Biochemist: The target is an MDMPI C-terminal domain-containing protein from Streptomyces: MAYPYDPPAGPHLHEMIDLAVRLLPAALAERRRSGLAGPARTLVRAGAPGRSLRLEVEGAGGGHWYVALDSPAALAGPERQVALVALDGVEFCRLVAGHLTPEEAAAGQEGDREAIRDVLHTAASLSHL

The starting minibinder is: MKIFVLEDEDFKIIILQEGDDVIIWVKKNDDPPKPLFFFSISPEEFEEILNKAKTIRELEELLREELVKLGLLSEEELEEEEEQ

Structural biologist: All structures and binding outcomes here are computational predictions, with nothing measured.

Biochemist: What does the binder mutant F4Y/W25Q/N29K do?

Structural biologist: F4 rests on target Y3 and Y5, W25 covers target E15, M16 and L19, and N29 has no stable contact. The mutant is expected to help and becomes the template for further mutations. Y4 keeps only target Y5, while Q25 retains target M16 and L19 and hydrogen-bonds to the M16 backbone. That bond may contribute, though the three mutations cannot be separated.

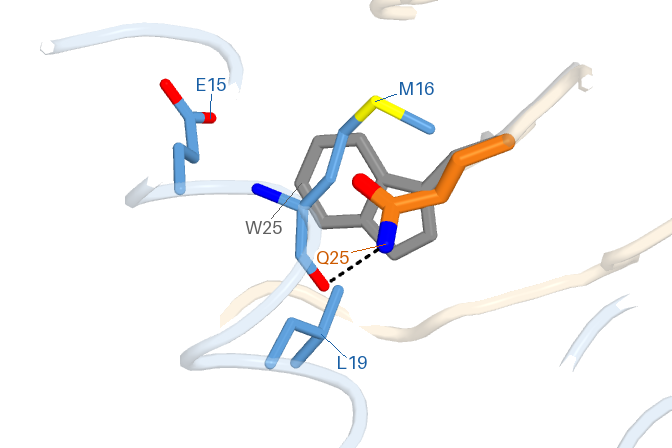
W25Q beside target E15, M16 and L19, with the old side chain gray, the new one orange and target residues blue. Throughout, dashed lines are the polar contacts of just the one model drawn; the text goes by what most predictions agree on, which may be fewer bonds.

Biochemist: And Q25F/L73I?

Structural biologist: Q25 makes that backbone bond, and L73 has no steady partner. No real change is expected, so the template stays. F25 touches target M16 and L19 without the bond, and binder L72 gains target H128. Added packing may offset what is lost.

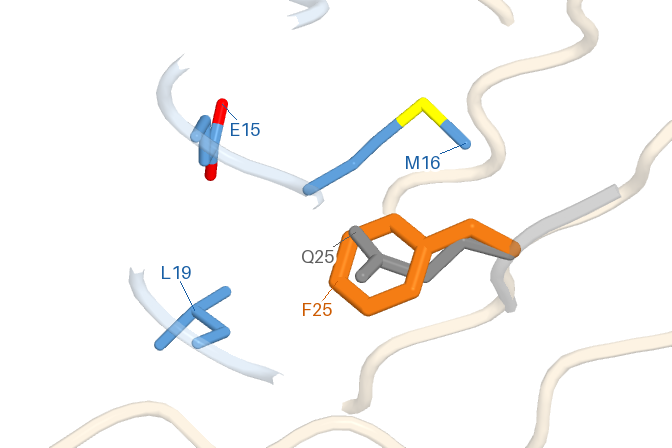
Q25F with target E15, M16 and L19.

Biochemist: What about E7F/K12D/I14M?

Structural biologist: E7 makes no lasting contact, K12 forms a salt bridge with target E15, and I14 lies against target E15 and M16. This is expected to hurt badly. No reliable binding pose emerges, but aspartate plausibly turns attraction to the target's glutamate into repulsion.

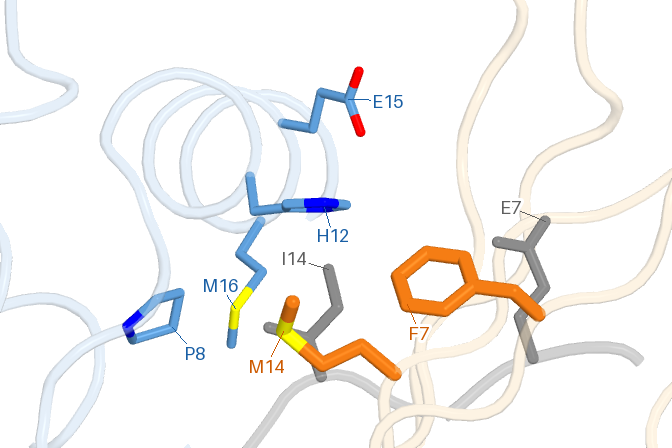
I14M and E7F with target P8, H12, E15 and M16.

Biochemist: How does S40A/L73I fare?

Structural biologist: S40 only grazes target A97 and H99, and L73 has no stable contact. The pair is expected to help and is carried forward. A40 settles against target H99, while I73 gains no steady partner. A small nonpolar group may fit there better than a hydroxyl, which is costly to strip of water.

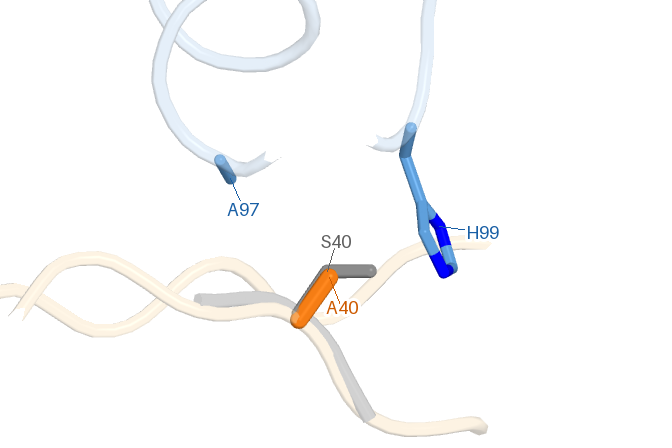
S40A with target A97 and H99.

Biochemist: What happens with I14Y/F37S?

Structural biologist: I14 contacts target E15 and M16, and F37 brushes target H128. Together these mutations are expected to hurt. Y14 hydrogen-bonds to target E15 and reaches L19, but binder K27 loses its salt bridge to E15. The tyrosine may displace a more useful partner.

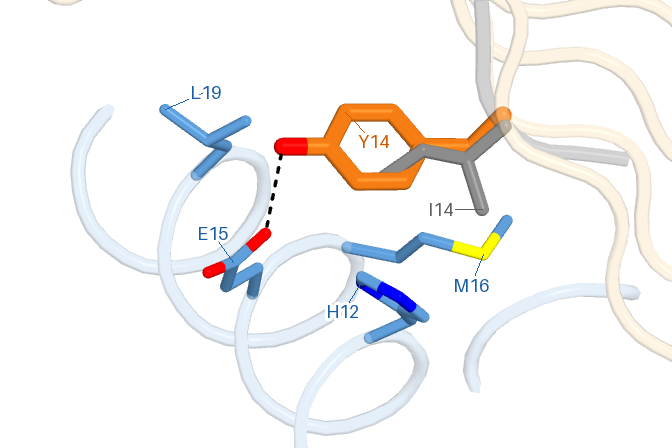
I14Y with target H12, E15, M16 and L19.

Biochemist: And I3L/F38S/F39M?

Structural biologist: I3 sits on target A9 and H12, F38 nestles among target A20, L23 and V96, and F39 skims target A97. The combination is expected to hurt greatly, leaving no trustworthy pose. My main suspect is F38S, since serine cannot cover a hydrophobic patch as a phenyl ring does.

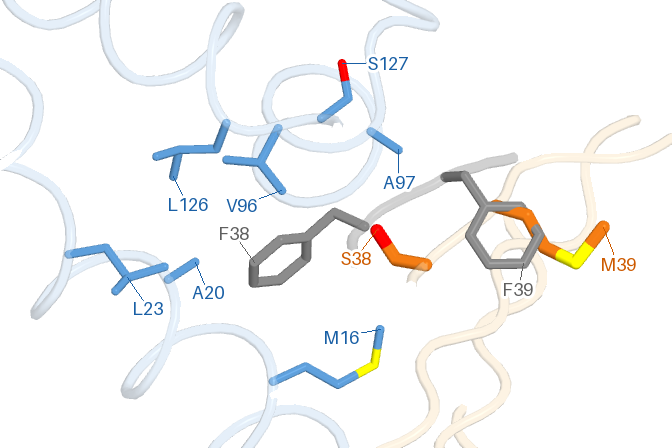
F38S and F39M overlaid on the template's pose, with target A20, L23, V96 and A97.

Biochemist: What does I23R/F37Q do?

Structural biologist: I23 lies against target C93, R94 and A97, while F37 scarcely reaches target H128. This is expected to hurt severely. The complex is too uncertain to read contacts from, but arginine would bring bulk and positive charge close to target R94.

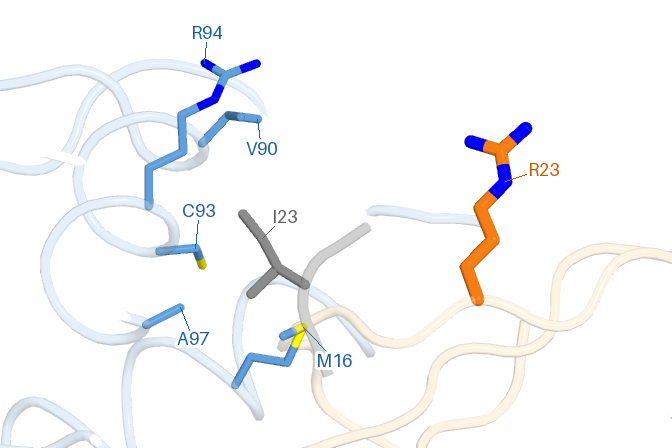
I23R overlaid on the template's pose, with target C93, R94 and A97.

Biochemist: How about K27A/P35G/A40S?

Structural biologist: K27 pairs with target E15 and touches L19, P35 rests on target L19 and L23, and A40 meets target H99. The mutant is expected to hurt. The salt bridge and proline contacts vanish, probably outweighing a new hydrogen bond from S40 to target H99 and new packing by binder L36.

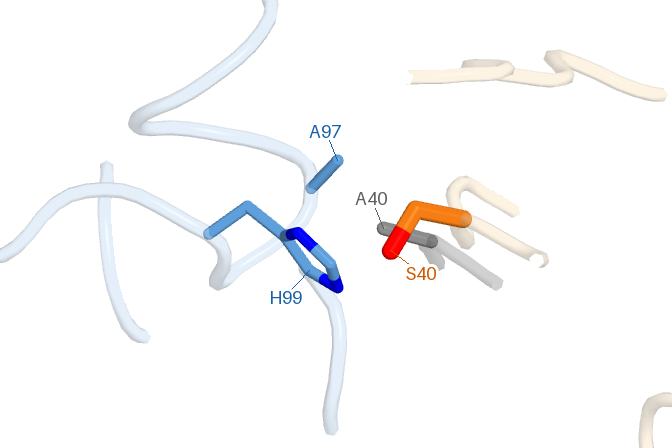
A40S with target A97 and H99.

Biochemist: And E18P/A40I?

Structural biologist: E18 touches target V90 and bonds through its backbone to target R94, while A40 contacts target H99. Replacing both is expected to hurt. P18 touches target V90 and R94 without the hydrogen bond, and I40 gains target A97 as binder I23 loses it. Proline suits strands poorly, and isoleucine may crowd its neighbor.

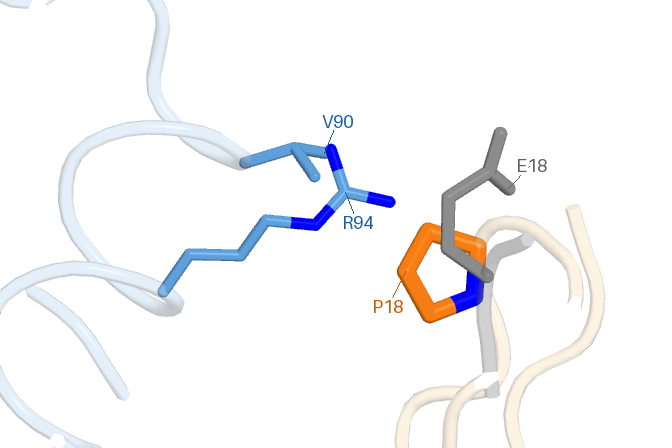
E18P with target V90 and R94.

Biochemist: What comes of I3W/P33V/A40L?

Structural biologist: I3 contacts target A9 and H12, P33 grazes target L19, and A40 meets target H99. These mutations are expected to hurt a great deal. With no dependable pose, I can only suggest that the larger side chains at binder positions 3 and 40 lack room.

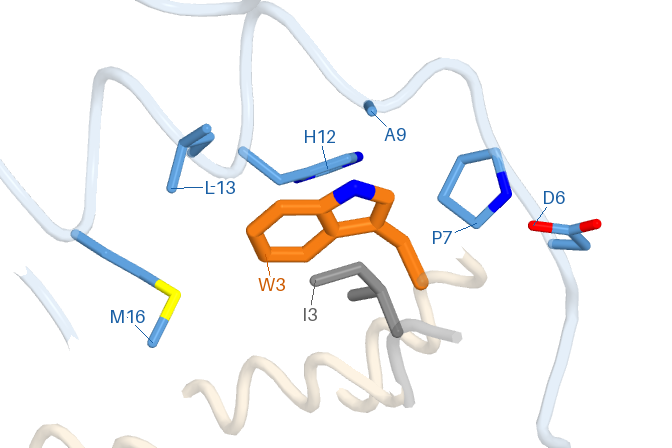
I3W with target A9, H12, L13 and M16.

Biochemist: What about I14V/V26M?

Structural biologist: I14 spans target E15 and M16, and V26 has no regular contact. The pair is expected to hurt. V14 keeps only target M16, which binder L16 no longer touches. Valine may be too short to maintain this cluster, though M26 could also affect the fold.

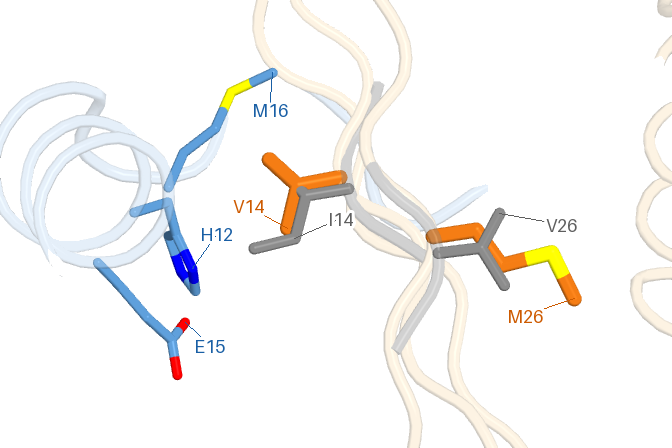
I14V and V26M with target H12, E15 and M16.

Biochemist: And V5Q/I23E?

Structural biologist: V5 leans on target H12, and I23 on target C93, R94 and A97. This is expected to hurt heavily, and no convincing pose remains. Although glutamate could in principle pair with target R94, burying polar groups in place of two hydrophobic ones probably costs too much.

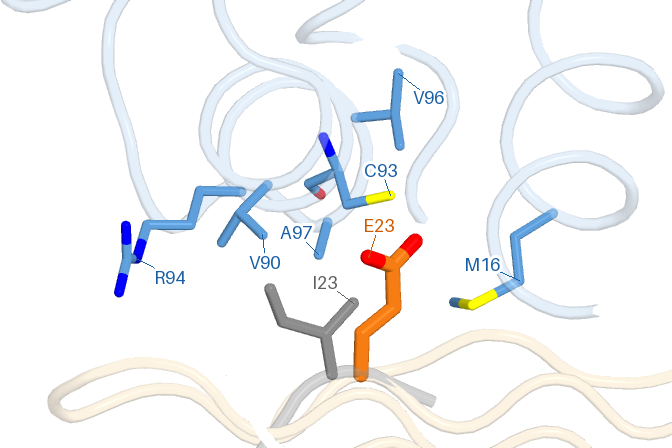
I23E overlaid on the template's pose, with target C93, R94 and A97.

Biochemist: How does P35A/L67K do?

Structural biologist: P35 touches target L19 and L23, while L67, in the binder's second helix, has no steady contact. The mutant is expected to help and becomes the template. A35 keeps target L19, and K67 hydrogen-bonds to the backbone of target S127 and L129. Lysine's long reach may add an anchor at the target's C-terminal end.

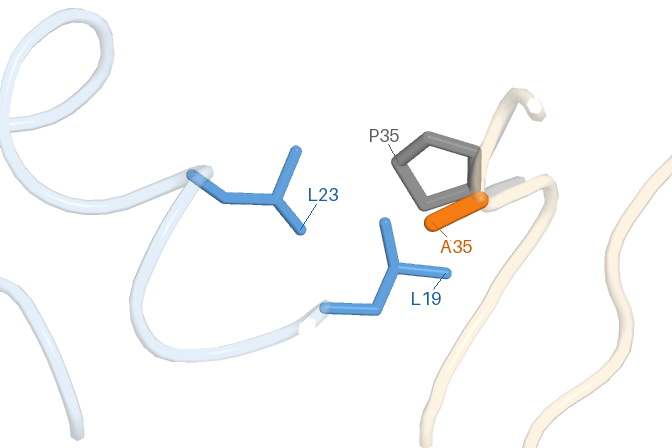
P35A with target L19 and L23.

Biochemist: What of I23L/T55S?

Structural biologist: I23 contacts target C93, R94 and A97, and T55 just brushes target M1. These conservative swaps are expected to hurt. Binder L23 misses target A97, and binder D21 stops packing against target H99. Isoleucine's branching may fit this spot better.

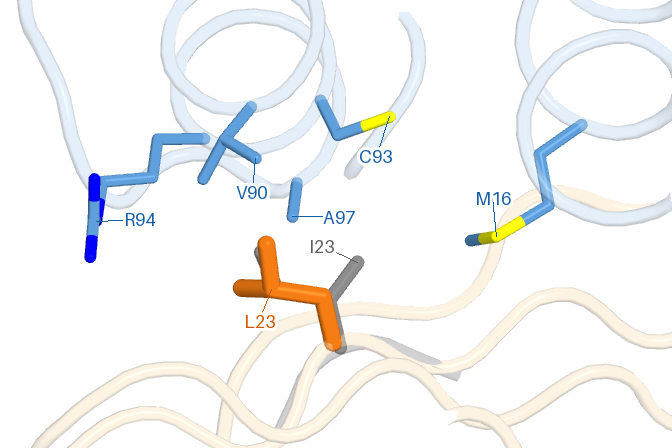
I23L with target C93, R94 and A97.

Biochemist: And Q25F/A40S/T55S?

Structural biologist: Q25 bonds to the backbone of target M16, A40 rests on target H99, and T55 skims target M1. The set is expected to hurt. F25 trades that bond for target L19, S40 gains a backbone bond to target A97, and binder L16 and A35 lose contacts. Since Q25F appears in a neutral mutant earlier, the serines may be more responsible.

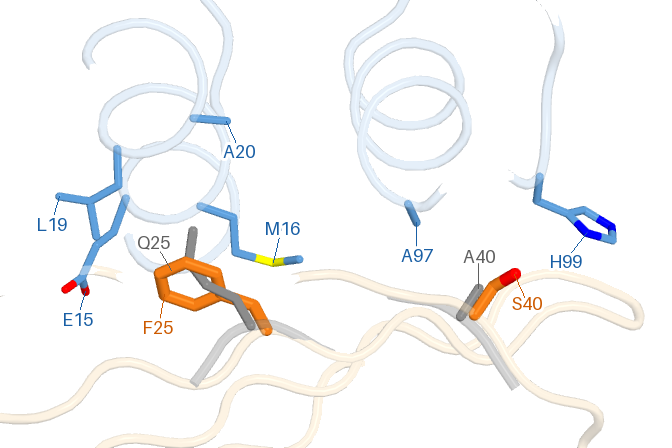
Q25F and A40S with target M16, L19, A97 and H99.

Biochemist: What does Y4I/Q25M/F37Y give?

Structural biologist: Y4 now touches target P4, Q25 bonds to target M16, and F37 grazes target L129. This one is expected to help, and all three mutations enter the template. M25 lies across target M16 and L19, and binder I14 gains target H12. I4 has no stable contact, and Y37 remains peripheral. Flexible, nonpolar methionine may fit well enough to make the hydrogen bond dispensable.

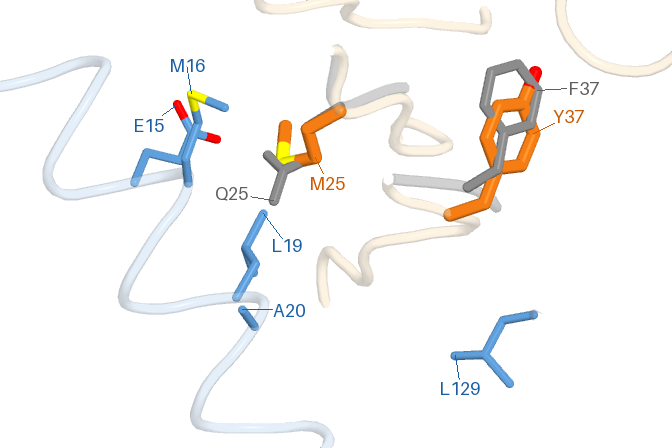
Q25M and F37Y with target M16, L19 and L129.

Biochemist: How about I4Y/I23L/P43K?

Structural biologist: Only I23 has steady contacts, with target C93, R94 and A97. The mutant is expected to hurt. Leucine again misses target A97, and binder E18 loses its backbone bond to target R94. The repeat strengthens the case for isoleucine, although neither mutant changes it alone.

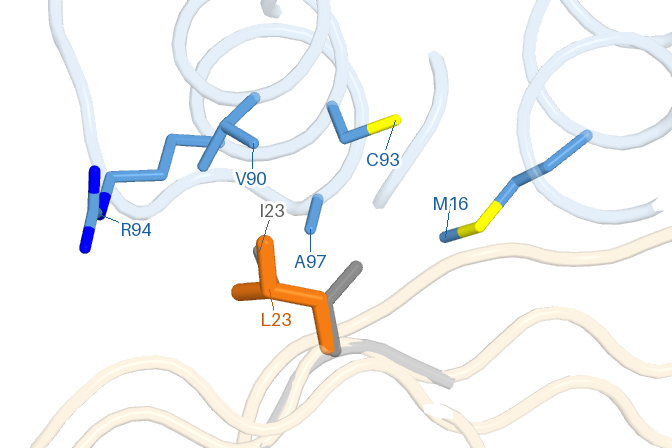
I23L with target C93, R94 and A97.

Biochemist: And M25R/I41N?

Structural biologist: M25 covers target M16 and L19, and I41 lightly touches target H99. The pair is expected to hurt sharply. R25 forms a salt bridge with target E15, but binder K27 loses its own, and binder F38 loses target A20. New hydrogen bonds from binder Y37 do not rescue it. Arginine may compete with K27, while asparagine may unsettle the fourth strand.

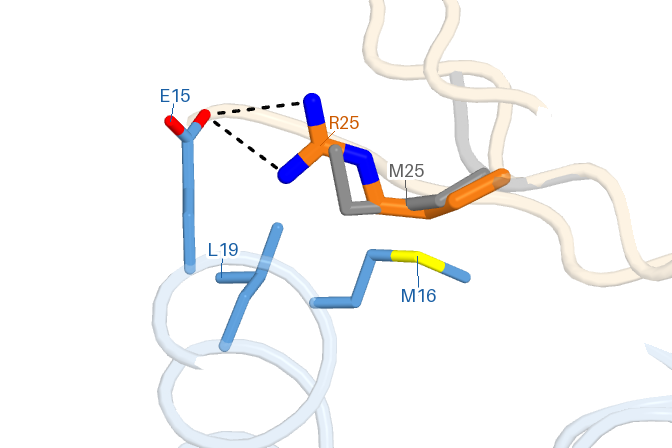
M25R with target E15, M16 and L19.

Biochemist: What happens with A40S/I73F?

Structural biologist: A40 sits against target H99, and I73 brushes target H128 and L129. Changing them is expected to hurt. S40 only grazes the target, F73 finds no steady partner, and binder E18 and L72 lose backbone bonds, though binder K67 regains one to target S127. Either mutation could loosen the fit.

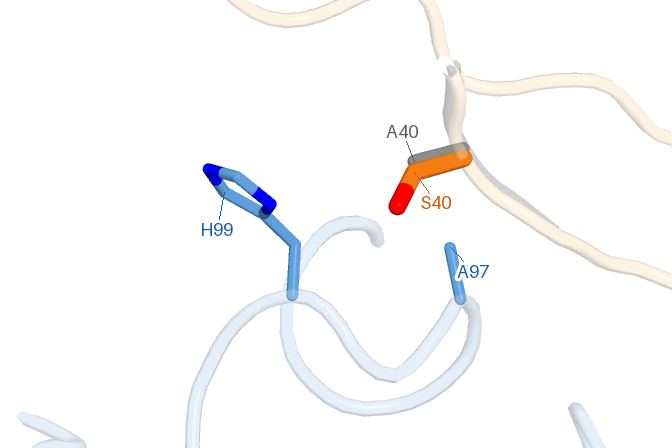
A40S with target A97 and H99.

Biochemist: Which design comes out best overall?

Structural biologist: The current template, carrying F4I/W25M/N29K/P35A/F37Y/S40A/L67K/L73I relative to the start. It is predicted to bind far better, with a confidently modelled interface.

Its sequence is: MKIIVLEDEDFKIIILQEGDDVIIMVKKKDDPPKALYFFAISPEEFEEILNKAKTIRELEELLREEKVKLGLISEEELEEEEEQ

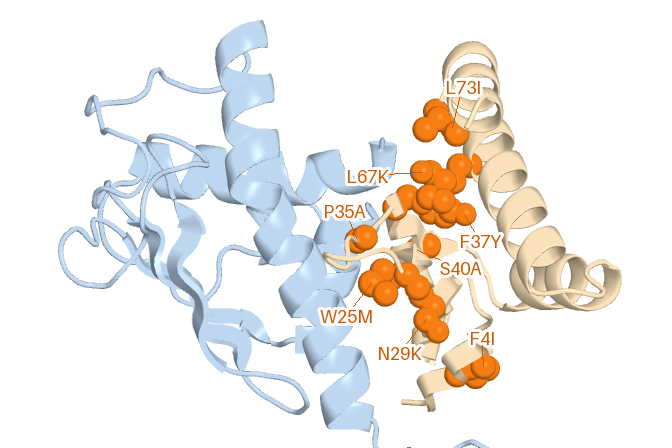
The final complex, with the target pale blue, the binder pale orange and side chains that differ from the start as orange spheres.

Biochemist: So what does this target want from a binder?

Structural biologist: The predictions favor a sheet that lays well-fitted hydrophobic side chains against the target's helices. Binder I3, V5, I14 and L16 cover target A9, H12, M16 and V90. Binder I23 fits target C93, R94 and A97, and F38 supplies a ring for target A20 and V96. Flexible methionine appears to suit binder position 25, and small alanine position 40.

Around that core, they favor binder K12 and K27 pairing with target E15, binder D21 pairing with target R94, and binder K67 reaching the target's C-terminal backbone. They disfavor mutants with charge or leucine at binder position 23, acid at 12, a resized 14, proline at 18, arginine at 25, serine at 38, or serine or bulk at 40. Because the mutations come in groups, each preference is an inference.